# Editing a minibinder against a putative pre-16S rRNA nuclease

The target is a putative pre-16S rRNA nuclease from a Rickettsiales endosymbiont of Stachyamoeba lipophora. The site is a mostly helical surface, bordered by a loop and a bit of strand.

Target sequence: MSLRIIVIYQDLENFKKLISLGPLIGLDIGKKKIGISISNKDLNLASPLEVIDATDLDSLHVIIQAYQPTGMIVGWPVSLDNQETEGCKFIMKVVEKINLHLNLPCFLFDERFTSKIANNFLMEFDFSRKKRHARDDKIAANILLSNFLDFFHNSV

The starting binder, 65 residues long: MTDAELQALPLEEKLRHGRQIARLAIRHIGGPLDEEDRRVARRILMRMFNSPEVVDVFLEVYDAQ

A model of the two together, with the target as the first chain:
């Protein structure tokens, strides 16, 4: 018998009650690839970590074991008219698979709270500084986690 | 927003974006900007906003951290 505890959050205040220190792991979940980023323990800096095949959740679990994150931050692409997209349904299925044997708190970060202008700057900034055969999904995961860290510290 | 739409914003709104970009850049990069980083950031911000003031506020906020 497996006891499943649902630890899915969309309310920052409730998520903050669970999280005193990091690291937090950021996930940019796509159909083919998952981009992975990691924060420092003090929740001040996000660093790009890895890109894995979306079907290779064993590799993700190895990373989770190695870094011992206190929570996951997952992008949540709600439409402008406040409707959950097909992407949201897909992401939920993947999160449920990740947490099948884990009780890792997961925050679904509504991507409408991010600055698209700032995200575009950061994406272009990194591209201009680094070689072009980039792991774009890992940079996207780091931008997502960076947005969450800013949200975490600047919400009252 | 396109670059044209950003460039049409009132200066105060452009500056607010510049400060927000700097805050996010601090979380994303996490260290001093070298000379090439500054040149790249200046080039991108000038294209996006056509505003030396946005470049100045970005660097001011970033360097104060």
């Amino acid at each position: 018998m497996s006891l499943r505890i649902i630890v899915i959050y969309q309310d920052l205040e409730n998520f903050k009650k669970l999280i005193s220190l990091g690291p937090l792991i950021g996930l940019d979940i796509g159909k083919k690839k998952i981009g992975i980023s990691i924060s420092n323990k003090d929740l001040n800096l996000a660093s790009p970590l890895e890109v894995i095949d979306a079907t290779d959740l064993d590799s993700l679990h190895v990373i989770i074991q190695a870094y011992q994150p206190t929570g996951m931050i997952v992008g949540w692409p709600v439409s402008l008219d406040n409707q959950e997209t097909e992407g949201c349904k897909f992401i939920m299925k993947v999160v449920e698979k990740i947490n099948l044997h884990l009780n890792l708190p997961c925050f679904l970060f509504d991507e409408r709270f991010t600055s698209k202008i700032a995200n575009n700057f950061l994406m272009e900034f990194d591209f201009s500084r680094k070689k072009r055969h980039a792991r774009d999904d890992k940079i996207a995961a780091n931008i997502l986690l960076s947005n969450f860290l800013d949200f975490f510290h600047n919400s009252v | 927003m396109t670059d044209a739409e950003l460039q049409a914003l009132p200066l105060e709104e452009k500056l607010r974006h510049g400060r927000q970009i700097a805050r996010l850049a601090i979380r994303h990069i996490g260290g001093p900007l070298d000379e090439e980083d500054r040149r790249v950031a200046r080039r991108i911000l000038m294209r996006m906003f056509n505003s030396p003031e946005v470049v100045d506020v970005f660097l001011e906020v970033y360097d104060a951290q």

One stretch of the target site carries hydrophobic I117, F121, L122 and F125 alongside charged E124, D126 and R129. Another offers polar N142, S146, N147 and D150, with N44 and A46 nearby. The binder meets this surface mainly through its second and third helices.

Nothing here is measured in a lab: both the structures and the effect of each edit are computer predictions.

## 1. What comes of R to F at position 23 and L to Y at position 24?

The variant ranks far worse than the starting design. On the binder's second helix, R23 forms a salt bridge with target D150, whereas phenylalanine finds no lasting partner. Binder L24 rests against target L122, S146 and N147; tyrosine keeps L122 but turns toward S115 and A118. Binder R27 also loses hydrogen bonds to target N44 and A46. Lost charge, added bulk or both could be responsible.

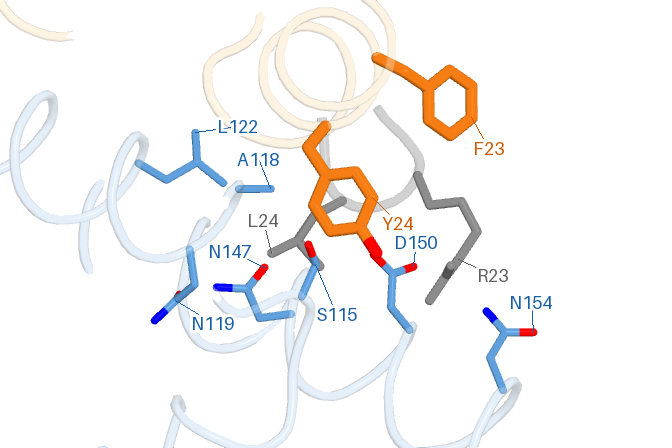
R to F at position 23 and L to Y at position 24 near target L122 and D150, with old side chains gray, new ones orange and target residues blue. In every panel, a dashed line is a polar contact in that particular model; some don't hold up in repeat predictions, and the text doesn't count them.

## 2. What does R to K at position 27 do?

It is predicted to weaken binding greatly. Binder R27 hydrogen bonds to target N44, pairs its backbone with that of A46, and lies against S146 and H153. Lysine trades all this for a salt bridge with target D150, while binder R23 loses its own bridge there. Positive charge alone seems insufficient, probably because arginine's broad, branched tip offers hydrogen bonds that lysine cannot reproduce.

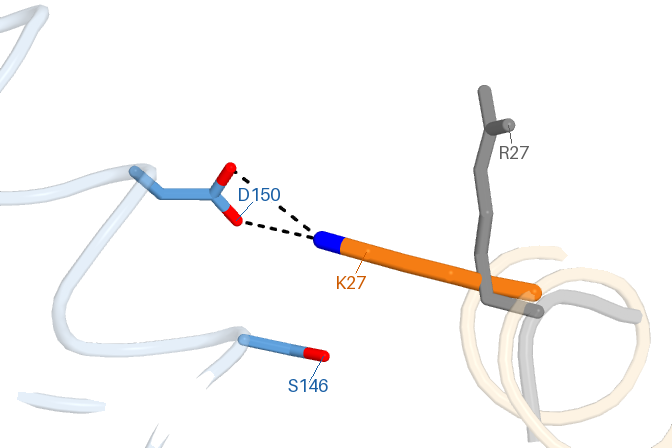
R to K at position 27 near target S146 and D150, with the old binder overlaid on the new pose.

## 3. How do H to L at position 17 and L to Q at position 24 fare?

Together they are expected to hurt badly. Binder position 17 touches target I117 with either side chain. Glutamine at 24 hydrogen bonds to target N147 and meets A118, but leaves L122 and S146. The links from binder R23 to target D150 and from binder R27 to target N44 also suffer. A polar group may be a poor neighbor for target L122, though the edits are not separated.

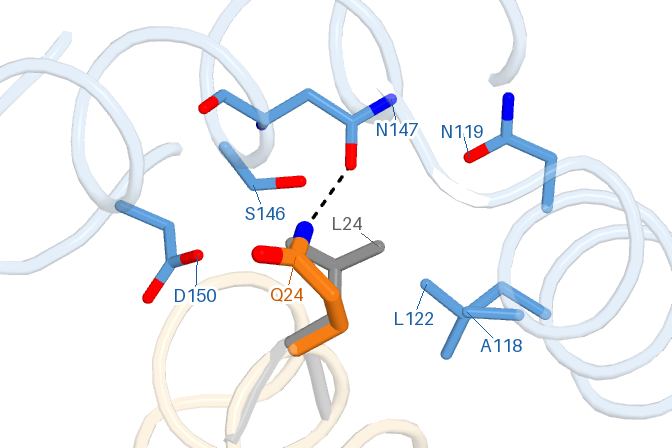
L to Q at position 24 among target A118, L122, S146 and N147.

## 4. What about H to L at position 28 and F to L at position 49?

This pair ranks worse. Binder H28 sits against target L122 while hydrogen bonding to D126 and N142. Leucine reaches target I139 and I143 instead, and its side chain cannot form hydrogen bonds. On the third helix, binder F49 only grazes target I117, and L49 has no consistent contact. The lost polar bonds are a plausible cause, although position 49 may contribute.

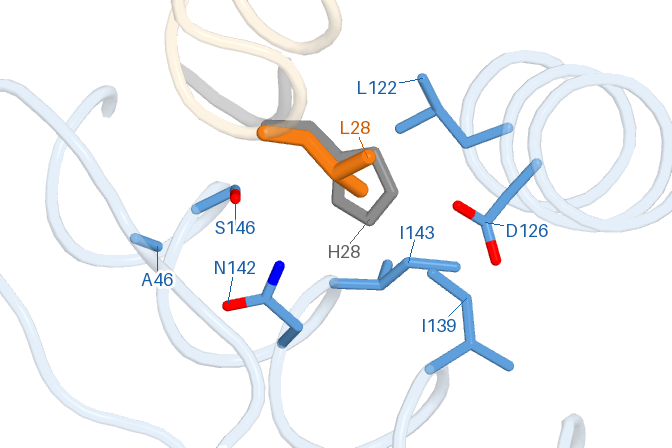
H to L at position 28 with target D126, I139, N142 and I143.

## 5. What happens with H to L at position 17 and L to R at position 24?

Predicted binding weakens sharply. Binder L17 again keeps the contact with target I117. Arginine at 24 spreads across target A118, L122, N147 and D150 and hydrogen bonds to N119, yet binder R27 loses a hydrogen bond to target N44 and its contact with S146. The long, charged newcomer may disturb its neighbor, but L17 could share the blame. The starting design remains the best design so far.

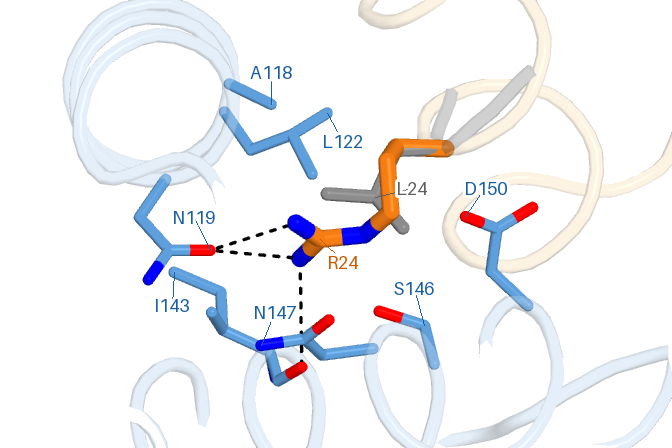
L to R at position 24 beside target N119, L122, N147 and D150.

## 6. What is the effect of M to W at position 48?

It is predicted to strengthen binding, and the edit is carried forward. On the binder's third helix, M48 contacts only target F121. Tryptophan keeps F121 and extends to I117 and N120. Its wide, flat ring probably covers this largely hydrophobic patch more fully than a slender methionine can. Elsewhere, binder Q20 and R27 gain contacts with target S115 and D150, respectively.

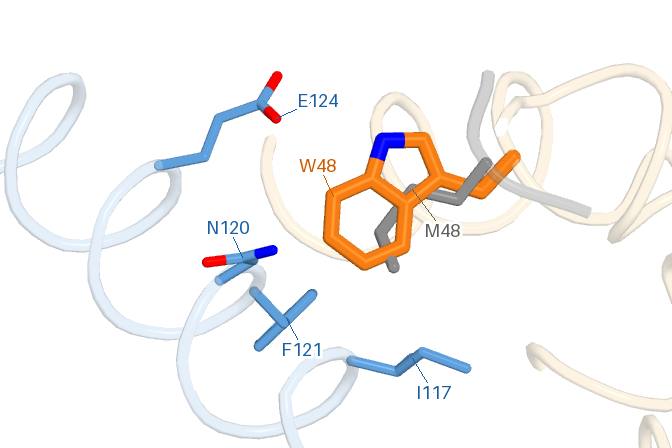
M to W at position 48 with target I117, N120, F121 and E124.

## 7. How do V to E at position 40 and W to M at position 48 fare?

The variant ranks worse than the best design so far, so W48 stays. Glutamate at binder position 40 keeps valine's contacts with target F125 and S128 and adds a hydrogen bond to S128. Methionine at 48 gives up target I117 and N120. Undoing the previous gain could explain the drop, leaving glutamate's own effect uncertain.

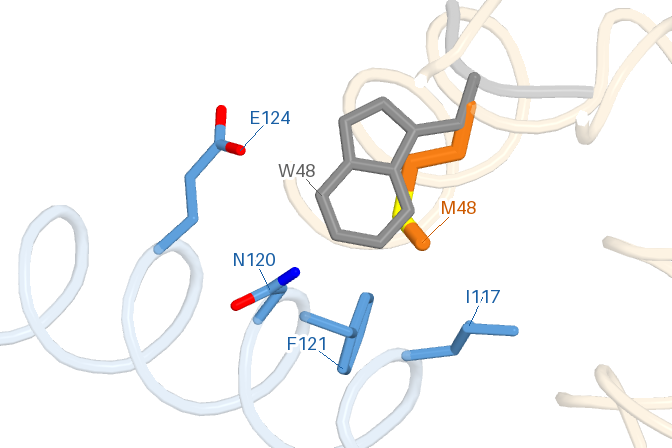
W to M at position 48 near target I117, N120 and F121.

## 8. What does L to I at position 24 do?

The ranking barely moves, and leucine is retained. Isoleucine keeps the contacts with target A118, S146 and N147 while exchanging L122 for D150. The two side chains are equally sized hydrocarbons, which likely explains why this spot accepts either despite their different branching.

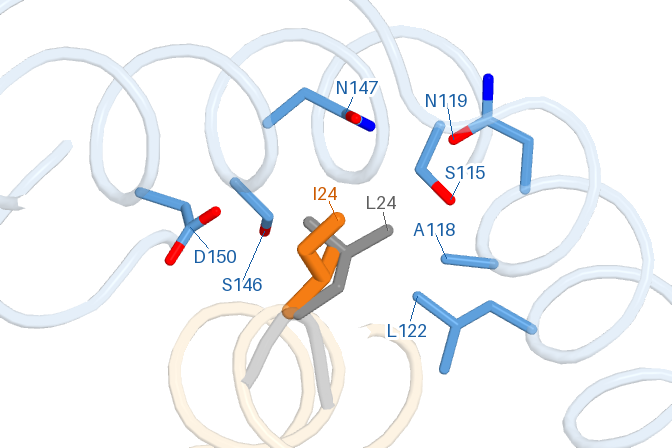
L to I at position 24 among target A118, L122, S146, N147 and D150.

## 9. What comes of I to D at position 21 and I to E at position 44?

These edits are expected to hurt a great deal. Binder I21 and I44 both lean on target F121, from the second and third helices. Aspartate at 21 loses target A118, while glutamate at 44 loses F125 and brings its negative charge close to target E124. Both that repulsion and the cost of pressing charges against a hydrophobic ring are likely contributors.

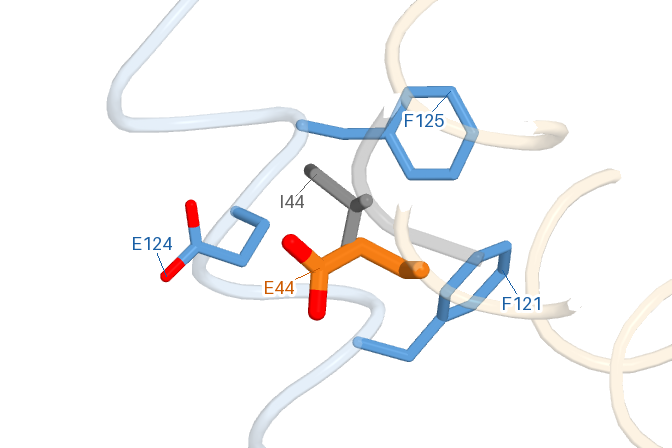
I to E at position 44 beside target F121, E124 and F125.

## 10. What about D to E at position 37 and F to V at position 58?

The pair ranks better, and both edits join W48 in the best design so far. Binder D37 already touches target F125 and forms a salt bridge with R129. The longer glutamate keeps these and also lies along R129, perhaps reaching it more comfortably. On the fourth helix, valine at 58 gives up phenylalanine's contact with target F121. That loss offers no obvious benefit, but neither edit can be credited alone.

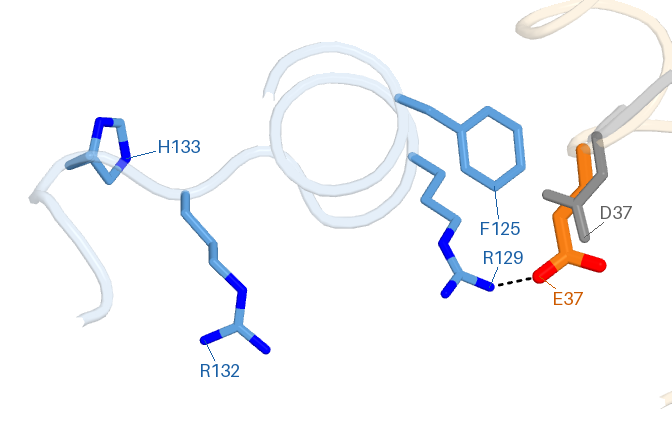
D to E at position 37 with target F125 and R129.

## 11. How does L to I at position 24 fare in this background?

Predicted binding is again about the same, so leucine stays. This time isoleucine preserves the contacts with target A118, L122, S146 and N147 and adds D150. Binder I21 also reaches target I117. Extra contacts do not necessarily raise a design's rank.

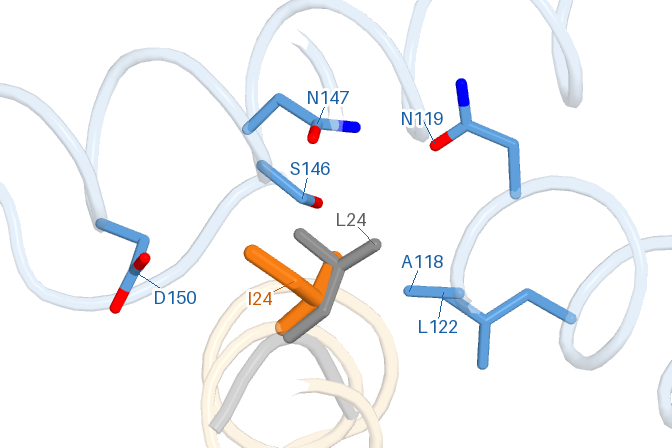
L to I at position 24 near target A118, L122, N147 and D150.

## 12. What is the effect of L to M at position 6?

It is expected neither to help nor to hurt appreciably, and is not kept. On the binder's first helix, L6 rests on target I117. Methionine only brushes that residue, but binder M1 comes into contact with it, possibly making up the difference.

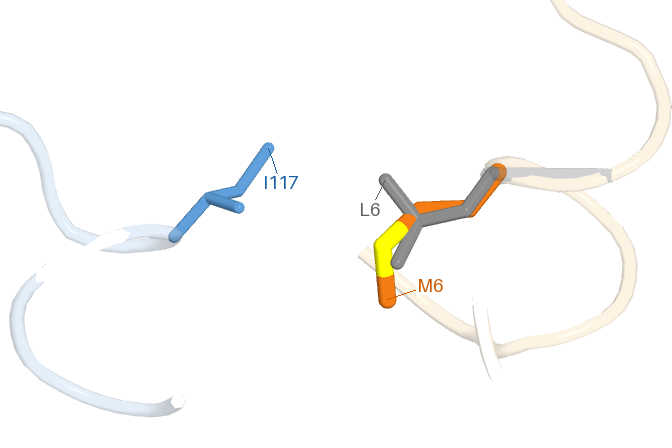
L to M at position 6 beside target I117.

## 13. What does A to R at position 25 do?

The variant ranks far worse. Binder A25, on the second helix, lies just within reach of target L122. Arginine presses against both L122 and F125, putting a large, charged side chain beside hydrophobic ones. Crowding or poor access to water could explain the result, despite new hydrogen bonds from binder Q20 and H28 to target S115 and S146.

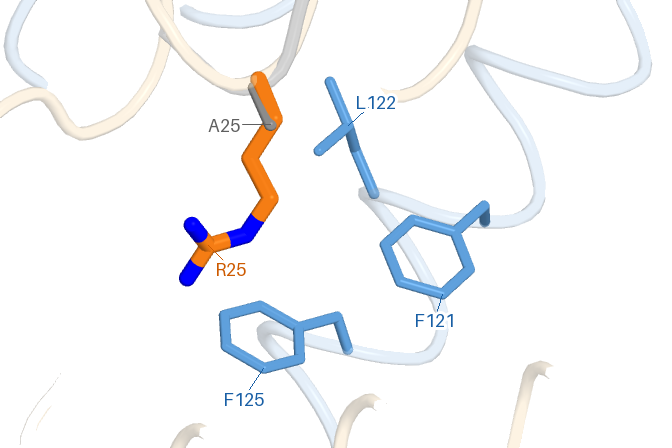
A to R at position 25 with target F121, L122 and F125.

## 14. What happens with I to A at position 29 and R to K at position 43?

The edits are predicted to weaken binding substantially. Binder I29 covers part of target F125, whereas alanine merely skims target L45 and A46. Lysine at 43 loses arginine's faint contact with target S128. Binder L33 now meets F125, but may be a poor substitute for isoleucine. Position 29 is the likelier cause, though it is not tested alone.

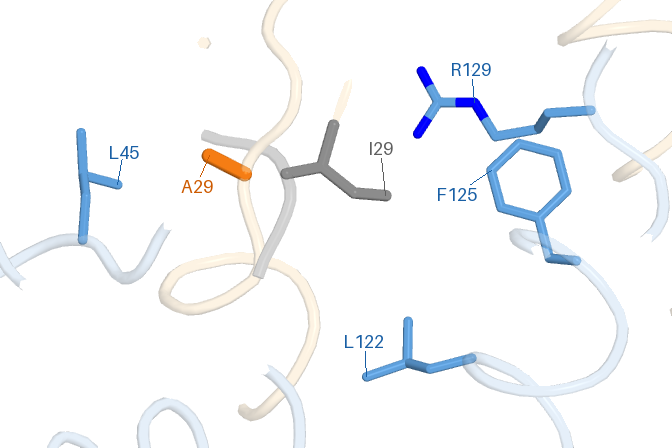
I to A at position 29 near target L45, L122 and F125.

## 15. How do L to F at position 24 and A to V at position 25 fare?

They rank far worse. Binder L24 normally nestles among target A118, L122, S146 and N147, with binder A25 at the edge of L122. With both enlarged, the binder cannot be placed reliably, so there are no new contacts to interpret. Overfilling a tight space is a reasonable guess.

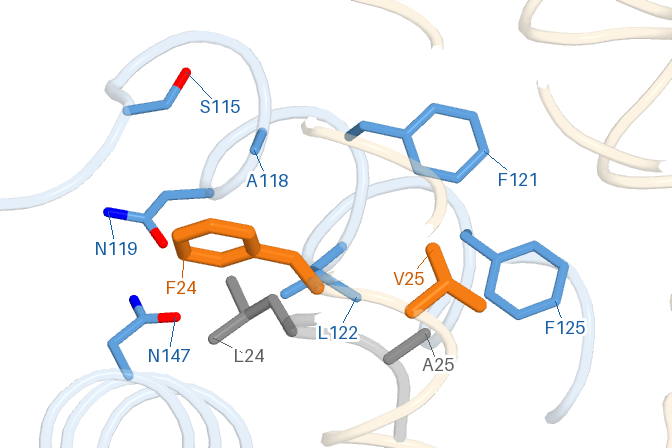
L to F at position 24 and A to V at position 25 with target A118, F121, L122 and N147.

## 16. What comes of H to T at position 28?

Predicted binding is essentially unchanged, and histidine is retained. Threonine gives up the hydrogen bonds to target D126 and N142, but stays against L122 and bonds to S146. Alongside the earlier leucine variant, this suggests that the position benefits from hydrogen bonding, with some freedom in the choice of partner.

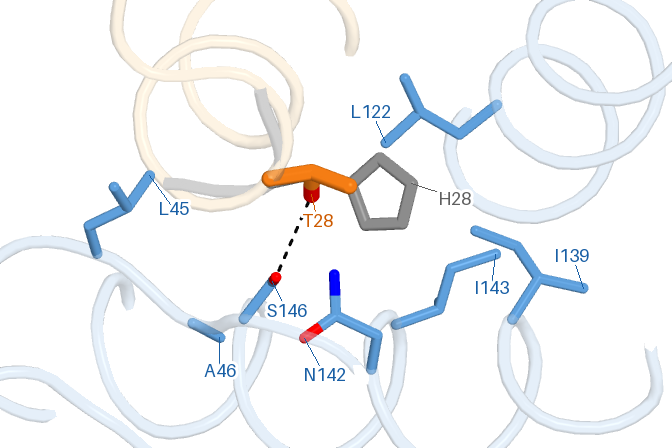
H to T at position 28 among target L122, N142, I143 and S146.

## 17. What about H to V at position 17 and R to E at position 23?

This combination is expected to hurt. Valine at binder position 17 maintains histidine's contact with target I117. Glutamate at 23 replaces the salt bridge to target D150 with a close approach of like charges, and binder R27 loses touch with target L149. Repulsion is the simplest explanation, although an effect of valine cannot be excluded.

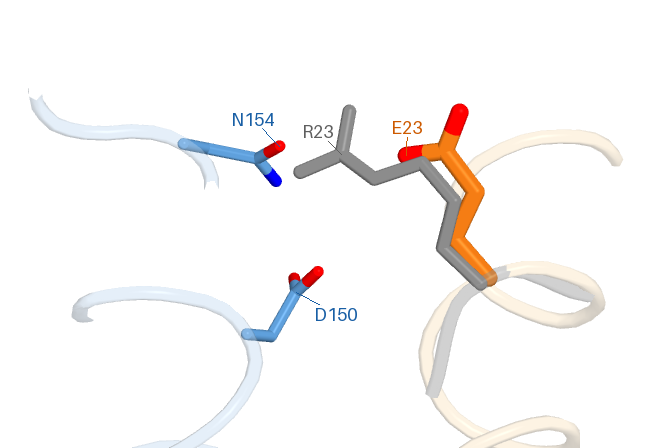
R to E at position 23 beside target D150 and N154.

## 18. What is the effect of L to W at position 24?

The variant ranks far below the best design so far. Where leucine fits among target A118, L122, S146 and N147, tryptophan yields no trustworthy arrangement of the complex. Its double ring is probably too large, a reading consistent with the paired variants that put tyrosine or phenylalanine here.

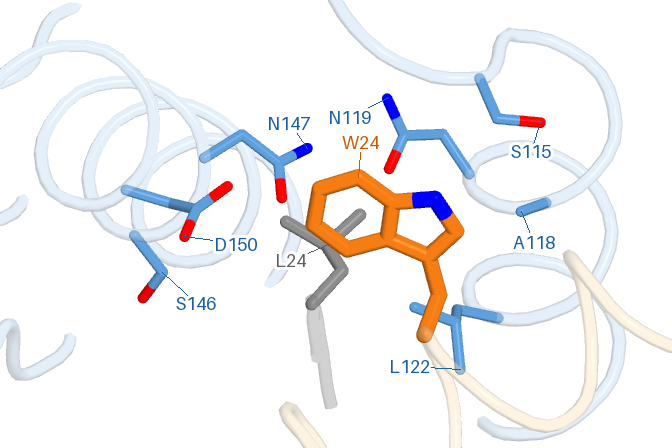
L to W at position 24 near target A118, L122, S146 and N147.

## The resulting design

The overall best is variant 10, carrying M to W at position 48, D to E at position 37 and F to V at position 58. It ranks far better than the start and has a confidently predicted interface, in which binder W48 also hydrogen bonds to target E124.

Final sequence: MTDAELQALPLEEKLRHGRQIARLAIRHIGGPLDEEERRVARRILMRWFNSPEVVDVVLEVYDAQ

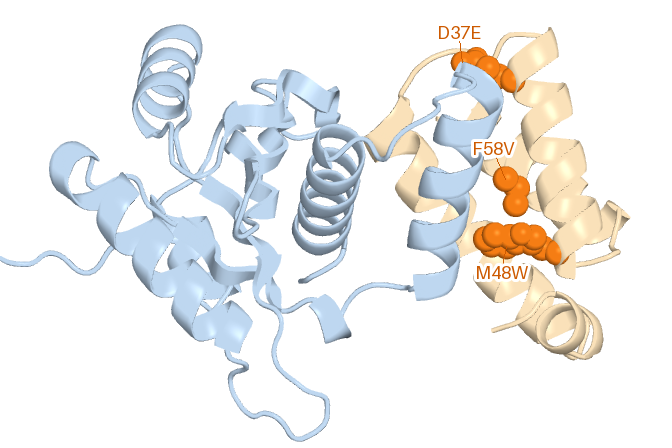
The final complex, with the target pale blue, the binder pale orange and side chains that differ from the start as orange spheres.

## What this target wants from a binder

The predictions favor hydrophobic cover over target I117, F121 and F125, supplied by binder I21, I29 and I44 and a broad tryptophan at 48. Near target L122, they favor modest size: leucine or isoleucine at binder position 24, and a small residue such as alanine at 25.

Around that core, the favored binder has arginine at 27 for target N44 and A46, a positive residue at 23 facing target D150, and histidine or threonine at 28 for hydrogen bonding. An acidic residue at 37 meets target R129, with glutamate preferred at least in combination with valine at 58.

The predictions argue against lysine at 27, tryptophan at 24 and arginine at 25. On the less direct evidence of paired edits, they also discourage other aromatic or polar residues at 24, trimming 29 to alanine, and placing negative charges against target F121, E124 or D150.